The target is the eukaryotic 14 kDa phosphohistidine phosphatase, an enzyme that removes phosphate from histidine. The site comprises two exposed strand edges and a largely hydrophobic surface between them, bordered by a helix. A 63-residue minibinder pairs a strand with each edge and lays its own helix across the middle.

Target sequence: MGMIGFVVAFKYVLIDCKNQDQSFTIVRGYAWAEYHDDIYQDVHAKLKQSGKITESECVGGGRIQHDASSKHLKVYGYSQAYGRADHAKSVELLRAR

Starting binder: MLEFEINGTRLVVTKNEFEVIVPKGSDDDRALAVALALKGMALAFSSGGDYEFEVSEEEEDDD

Here is the predicted structure of the unmutated complex.
Amino acid sequence: MGMIGFVVAFKYVLIDCKNQDQSFTIVRGYAWAEYHDDIYQDVHAKLKQSGKITESECVGGGRIQHDASSKHLKVYGYSQAYGRADHAKSVELLRAR
Amino acid sequence: MLEFEINGTRLVVTKNEFEVIVPKGSDDDRALAVALALKGMALAFSSGGDYEFEVSEEEEDDD
Repeated sequence: MGMIGFVVAFKYVLIDCKNQDQSFTIVRGYAWAEYHDDIYQDVHAKLKQSGKITESECVGGGRIQHDASSKHLKVYGYSQAYGRADHAKSVELLRAR
Repeated sequence: MLEFEINGTRLVVTKNEFEVIVPKGSDDDRALAVALALKGMALAFSSGGDYEFEVSEEEEDDD
């Protein structure tokens, strides 16, 4: 492997959010993130500062590896602090479409 | 960059970040949000080829 940018690893978190009248779920991922908690804290702070949410809870996490040379996306891993996302269910929903 | 919004669902994908927002409506909202992220990444990164999706064995991983 001598080519730059063909494999990228993301960490992502699942966040249940609420504002005054509505609830929603956010998936937020960053390439080469060091910690799942850093992602969640950044997202929560920005959303709260902008007034988009009144509260949030990180309810899981995982990783996605993108291999551009083989056109392959792999979902795996977990956050020790927040738990594991249901990777199999996500891929099941993708393939049913 | 791929970006769209329809019926309260929002998706943004760039080469280094992704975000999916899904309104609460069913028990599958979390899994659906991740599925949409994967689909969006495949669409954003592909120039016309099909992408393969895989669930891998859980590995030791923590912050």

All structures here are modeled, so every effect on binding is a prediction, not a measurement. Each step makes several swaps in the binder and is compared with the reference, the best design so far.

What happens with p.Met41Ile and p.Phe53Tyr?

Predicted affinity is about the same, and the starting design remains the reference. In the binder's helix, Ile41 keeps target Leu73 but trades Phe10 and Ile64 for His66. On the binder's last strand, Tyr53 retains the phenylalanine's contacts and adds target Val91. The packing shifts without a net benefit.

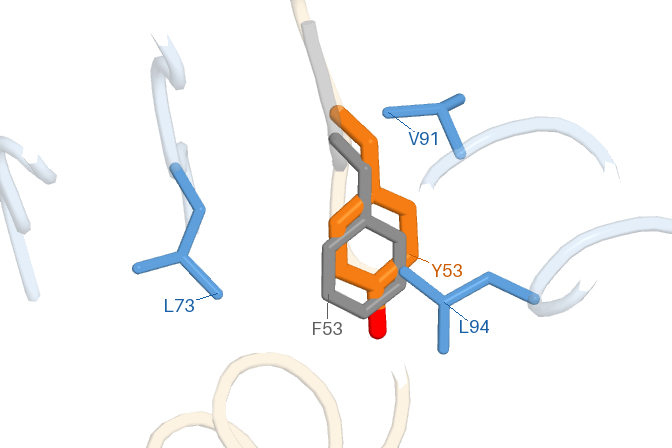
The p.Phe53Tyr swap, with the old side chain gray, the new one orange, and target Leu73, Val91 and Leu94 blue. The close-ups each come from a single predicted structure, whose polar contacts are dashed; the discussion ignores those that don't recur across predictions.

How do p.Gly25Ile, p.Asp50Glu and p.Asp61Ala fare?

They rank level with the reference and are set aside. All lie in loops. Ile25 rests against target Asp16, Ser23 and Phe24, where glycine has no lasting contact, while neighboring binder Lys24 moves its hydrogen bonding from target Ser23 to Thr25. Positions 50 and 61 only graze the target in either form.

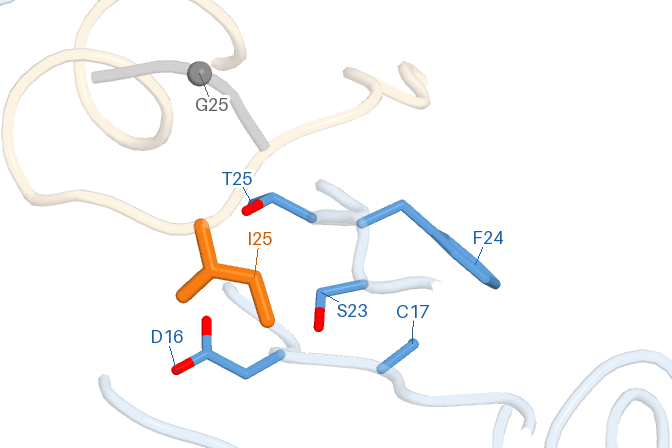
The p.Gly25Ile swap near target Asp16, Ser23 and Phe24, with the old binder overlaid on the new pose.

What follows from p.Phe18Ile, p.Gly49Gln and p.Glu58Leu?

The step is computed to be neutral, so the reference stands. Binder Phe18 reaches from a pairing strand to target Phe10, Tyr12, Val27, Gly29 and Ile64. Isoleucine packs against Phe10 alone but preserves the backbone bond to Gly29, suggesting that a smaller hydrophobic residue can serve. The two loop swaps make little or no contact.

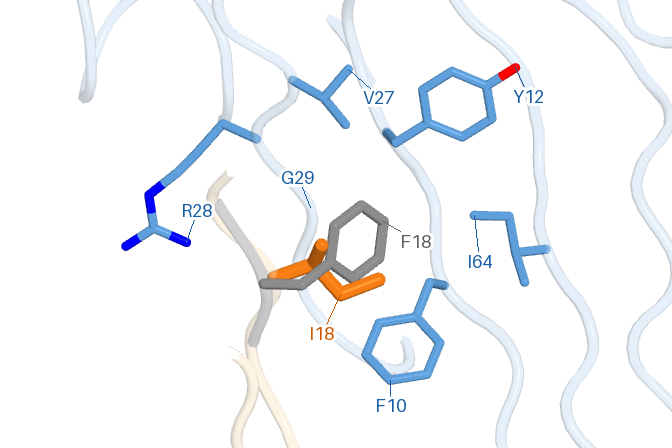
The p.Phe18Ile swap among target Phe10, Tyr12, Val27 and Ile64.

What is the effect of p.Lys15Arg, p.Tyr51Trp and p.Glu57Ala?

Together they are predicted to impair binding and are dropped. In the loop before the binder's last strand, Trp51 still meets target His66, Lys71, His72 and Leu73, but loses tyrosine's hydrogen bond to His66. That loss is a plausible cause, although the other swaps, both with little or no target contact, cannot be excluded.

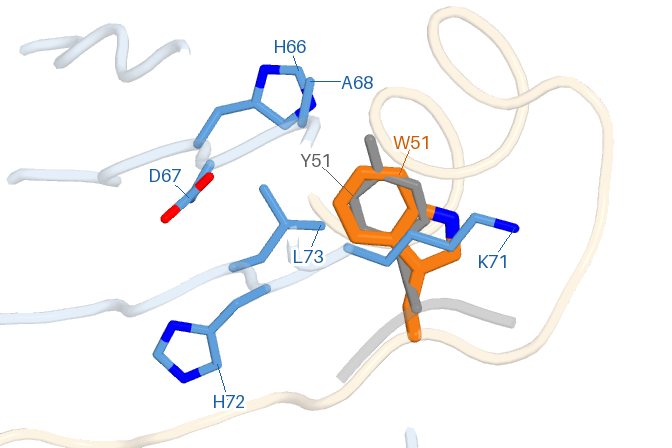
The p.Tyr51Trp swap beside target His66, Lys71, His72 and Leu73.

Where do p.Glu17Leu, p.Ala31Gln and p.Glu52Asn leave the design?

It ranks about the same, and none is kept. Leu17 replaces a salt bridge to target Arg28 with packing, and Gln31 on the helix gains contact with target Asp86. Asn52 keeps the strand pairing with target Lys71 and Leu73, as might be expected of bonds made by the backbone.

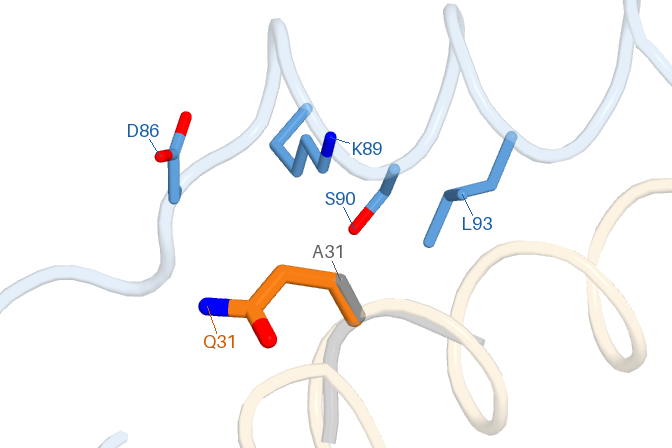
The p.Ala31Gln swap next to target Asp86, Lys89 and Ser90.

What about p.Phe18Tyr, p.Ile21Phe and p.Tyr51Met?

Predicted affinity is far lower, and the reference stays. The variant cannot be placed reliably, so only the old contacts offer clues. Tyr18 adds a hydroxyl at a mostly nonpolar patch, Phe21 adds bulk where isoleucine meets target Phe24 and Ile26, and Met51 lacks the hydroxyl suited to target His66. Any of these could contribute.

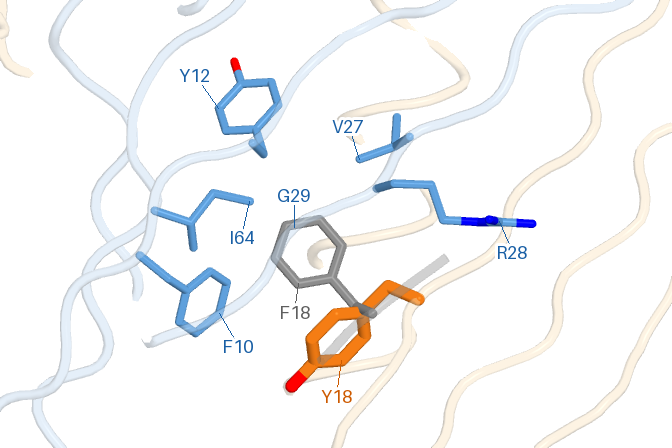
The p.Phe18Tyr swap with target Phe10, Tyr12, Val27 and Ile64.

How does the design respond to p.Lys24Gly, p.Gly25Ile and p.Asp63Asn?

This step is predicted to improve binding, and it becomes the reference. Gly24 forms backbone bonds with both target Ser23 and Thr25, while Ile25 lies against target Asp16, Ser23 and Phe24. At the binder's tip, Asn63 exchanges hydrogen bonds to target His36 for packing against Tyr35. Since Ile25 brings no gain in its earlier combination, flexible Gly24 may help the loop settle, but its effect is not separated from that of Asn63.

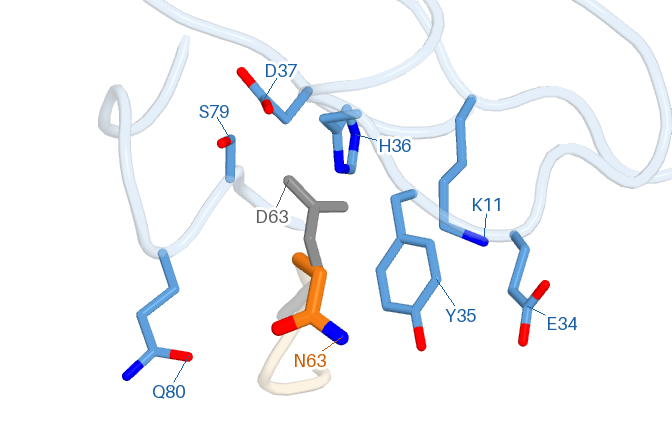
The p.Asp63Asn swap near target Tyr35, His36 and Asp37.

What comes of p.Glu17Arg, p.Leu32Val and p.Glu58Arg?

Predicted affinity hardly moves, and the swaps are left behind. Arg17 still touches target Tyr30 but puts a positive charge beside target Arg28 in place of a salt bridge, which suggests that bridge is dispensable. Val32, like leucine, just brushes target Leu93, and Arg58 finds no stable partner.

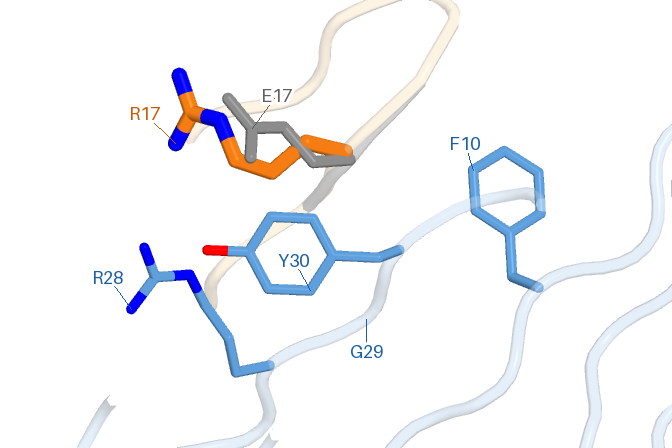
The p.Glu17Arg swap beside target Arg28 and Tyr30.

How do p.Glu54Asp, p.Glu58Arg and p.Asp61Leu compare?

They are equivalent to the reference by the score and are not adopted. Asp54 maintains the strand pairing, loses a hydrogen bond to target His72 and packing against Lys74, and gains a salt bridge to target Arg95. In the tail, Arg58 stays peripheral, Leu61 leans on target Tyr78 and Gln80, and its neighbors form backbone bonds to Tyr78. Added contacts need not mean a better rank.

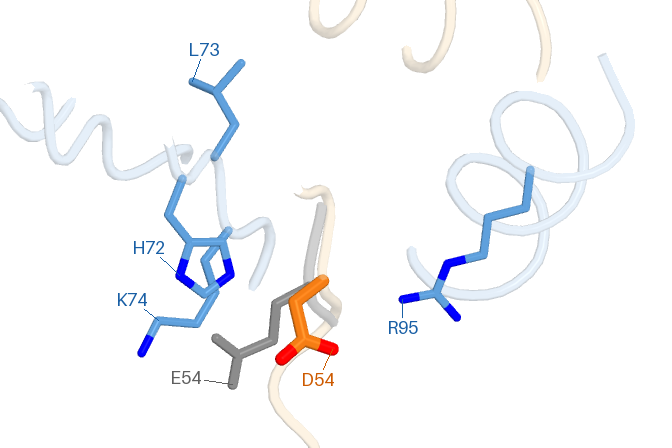
The p.Glu54Asp swap with target His72, Lys74 and Arg95.

What do p.Glu19Lys, p.Arg30Tyr and p.Glu59Leu do?

They are computed to be strongly unfavorable and are discarded. No dependable model of the complex emerges. In the reference, binder Arg30 forms a salt bridge with target Asp16, binder Glu59 forms one with target Arg84, and binder Glu19 lies against target Arg28. Removing or reversing all these charges may spoil the electrostatic match, though no single swap can be blamed.

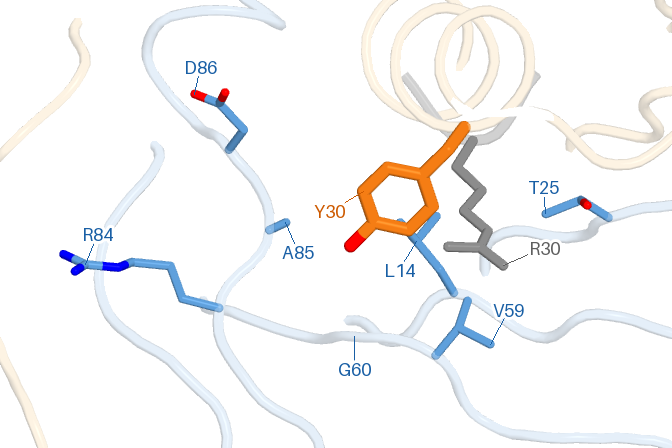
The p.Arg30Tyr swap near target Leu14, Thr25 and Val59.

What results from p.Val34Ile and p.Val55Ala?

Predicted affinity is higher, and both swaps enter the reference. On the helix, Ile34 touches target Tyr12 and Ser90, just as valine does. On the last strand, Ala55 keeps target His87 and Val91 but lets go of Ala88. The contacts do not explain the gain. Fuller packing at 34 or less crowding at 55 is possible.

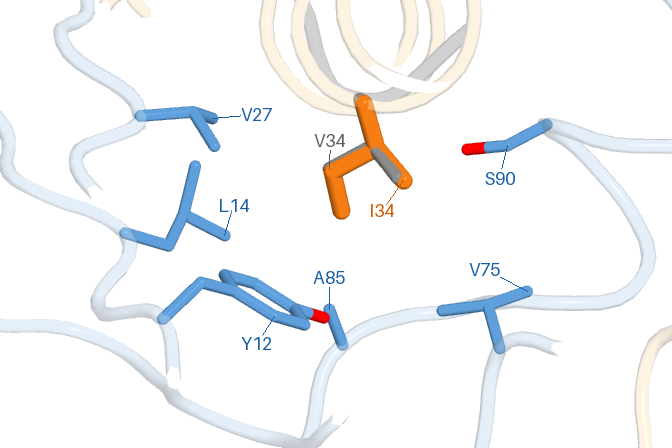
The p.Val34Ile swap among target Tyr12, Leu14, Val27 and Ser90.

And p.Arg30Lys with p.Met41Ile?

The pair is predicted to leave binding much as it is, so the reference holds. Lys30 loses target Val59 but retains Leu14 and the salt bridge to Asp16, suggesting that either positive side chain can work. Ile41 again shifts from target Phe10 and Ile64 toward His66.

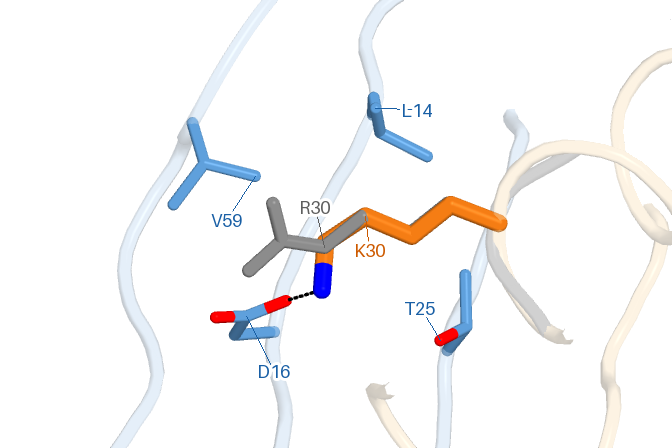
The p.Arg30Lys swap beside target Leu14, Asp16 and Val59.

How does a step with p.Phe18Ser and p.Ser56Tyr turn out?

It ranks far worse and is rejected. Ser18 keeps the backbone bond to target Gly29 but gives up all the ring's packing, whereas Tyr56 preserves serine's contacts with target Lys74 and Val75. Some helix and tail contacts also disappear. The likeliest cause is the uncovered hydrophobic patch at 18, which isoleucine partly covers and small, polar serine cannot, although Tyr56 may contribute.

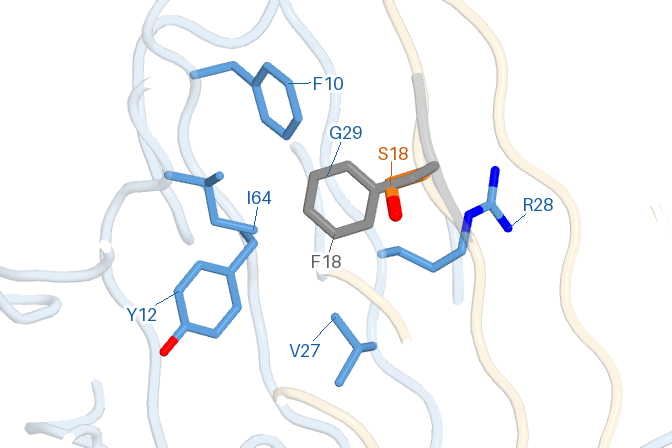
The p.Phe18Ser swap facing target Phe10, Tyr12, Val27 and Ile64.

What is the outcome of p.Phe18Pro, p.Glu54Lys and p.Asp61Gln?

The variant is far inferior by the score and is not retained. Its placement is too uncertain to read contacts from. Proline lacks both the aromatic ring and the backbone NH for pairing with target Gly29, and Lys54 would bring positive charge near target Lys74. Either could matter, as could altering the tail's contact with target Tyr78.

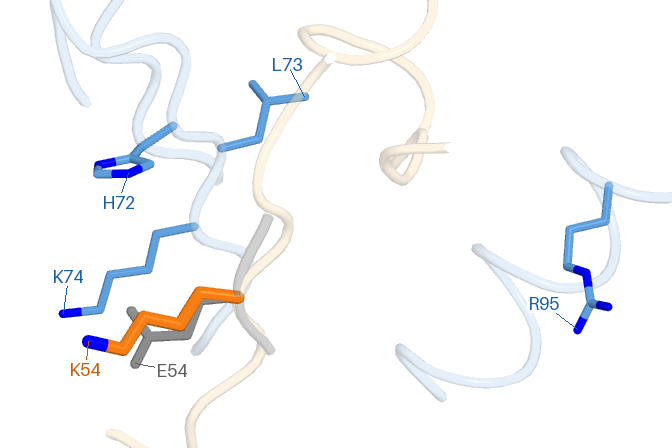
The p.Glu54Lys swap near target His72, Lys74 and Arg95.

What changes with p.Glu19Val, p.Ile21Lys and p.Pro23Ile?

These strand swaps are computed to be roughly neutral and are not carried forward. Val19 touches target Arg28 without the salt bridge, and Ile23 picks up target Gln22. Lys21 still rests on target Phe24 and Ile26, presumably using its hydrocarbon stem in place of isoleucine's branches.

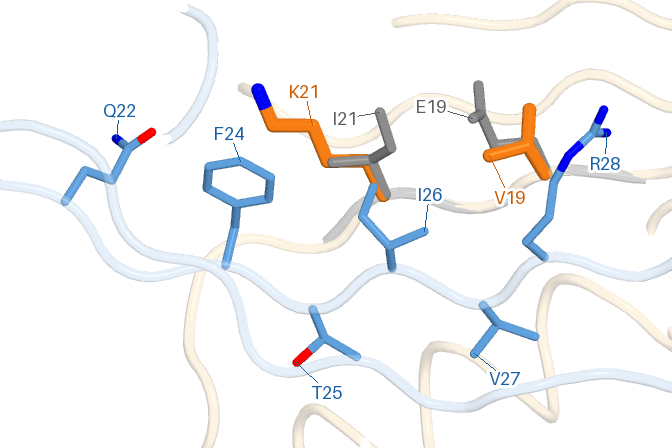
The p.Ile21Lys and p.Glu19Val swaps along target Phe24, Ile26 and Arg28.

Where do p.Val22Thr and p.Tyr51Lys rank?

They rank worse, leaving the reference in place. Thr22 preserves the backbone bond to target Thr25. Lys51 loses the hydrogen bond to target His66 and the packing against His66, His72 and Leu73, and it sits near the like charge of target Lys71. Position 51 is therefore the more probable cause.

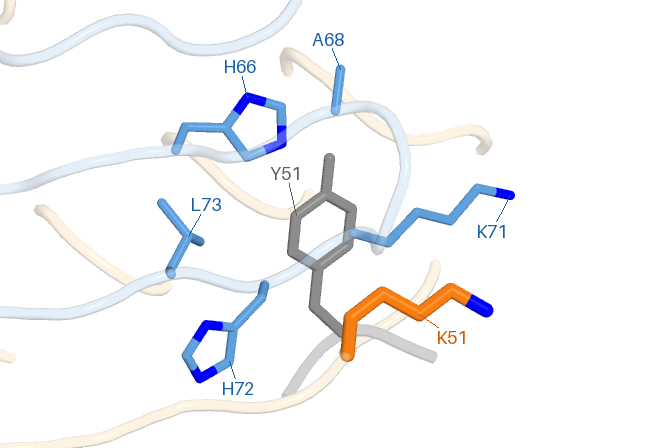
The p.Tyr51Lys swap with target His66, Lys71, His72 and Leu73.

Which design is best overall?

It carries p.Lys24Gly, p.Gly25Ile, p.Val34Ile, p.Val55Ala and p.Asp63Asn. It ranks better than the start, and its interface is predicted with confidence.

Final binder: MLEFEINGTRLVVTKNEFEVIVPGISDDDRALAIALALKGMALAFSSGGDYEFEASEEEEDDN

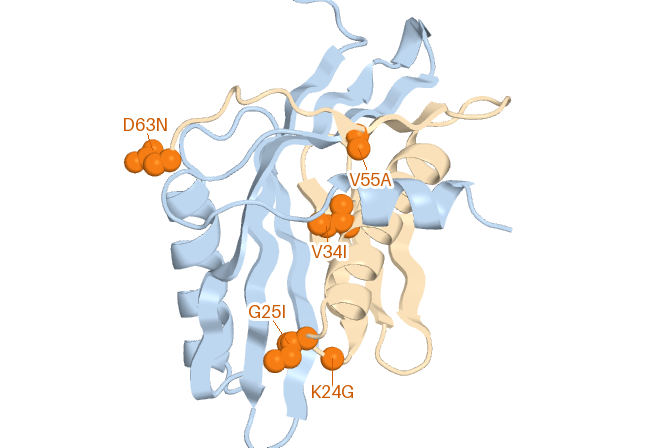
The whole final complex, with the target pale blue, the binder pale orange, and side chains that differ from the start as orange spheres.

What does this target want from a binder?

The predictions favor backbone pairing along both edges: binder residues 18 to 24 with target Gly29, Val27, Thr25 and Ser23, and binder residues 52 to 56 with target Lys71, Leu73 and Val75. Between them lies a nonpolar helix face, including binder Ile34, Leu38 and Met41.

On the binder, they favor a hydrophobic residue at 18, phenylalanine or isoleucine, a tyrosine at 51 that both packs and hydrogen-bonds, and probably a positive charge at 30 facing target Asp16. Gly24, Ile25 and Asn63 are favored as one group, and Ile34 and Ala55 as another. Salt bridges to target Arg28 appear optional, and extra tail contacts do not guarantee a gain.

The designs to avoid, by these predictions, have serine, proline or tyrosine at 18, have tryptophan, methionine or lysine at 51, or disrupt several complementary charges at once. Each of those swaps comes with others, so its individual cost remains an inference.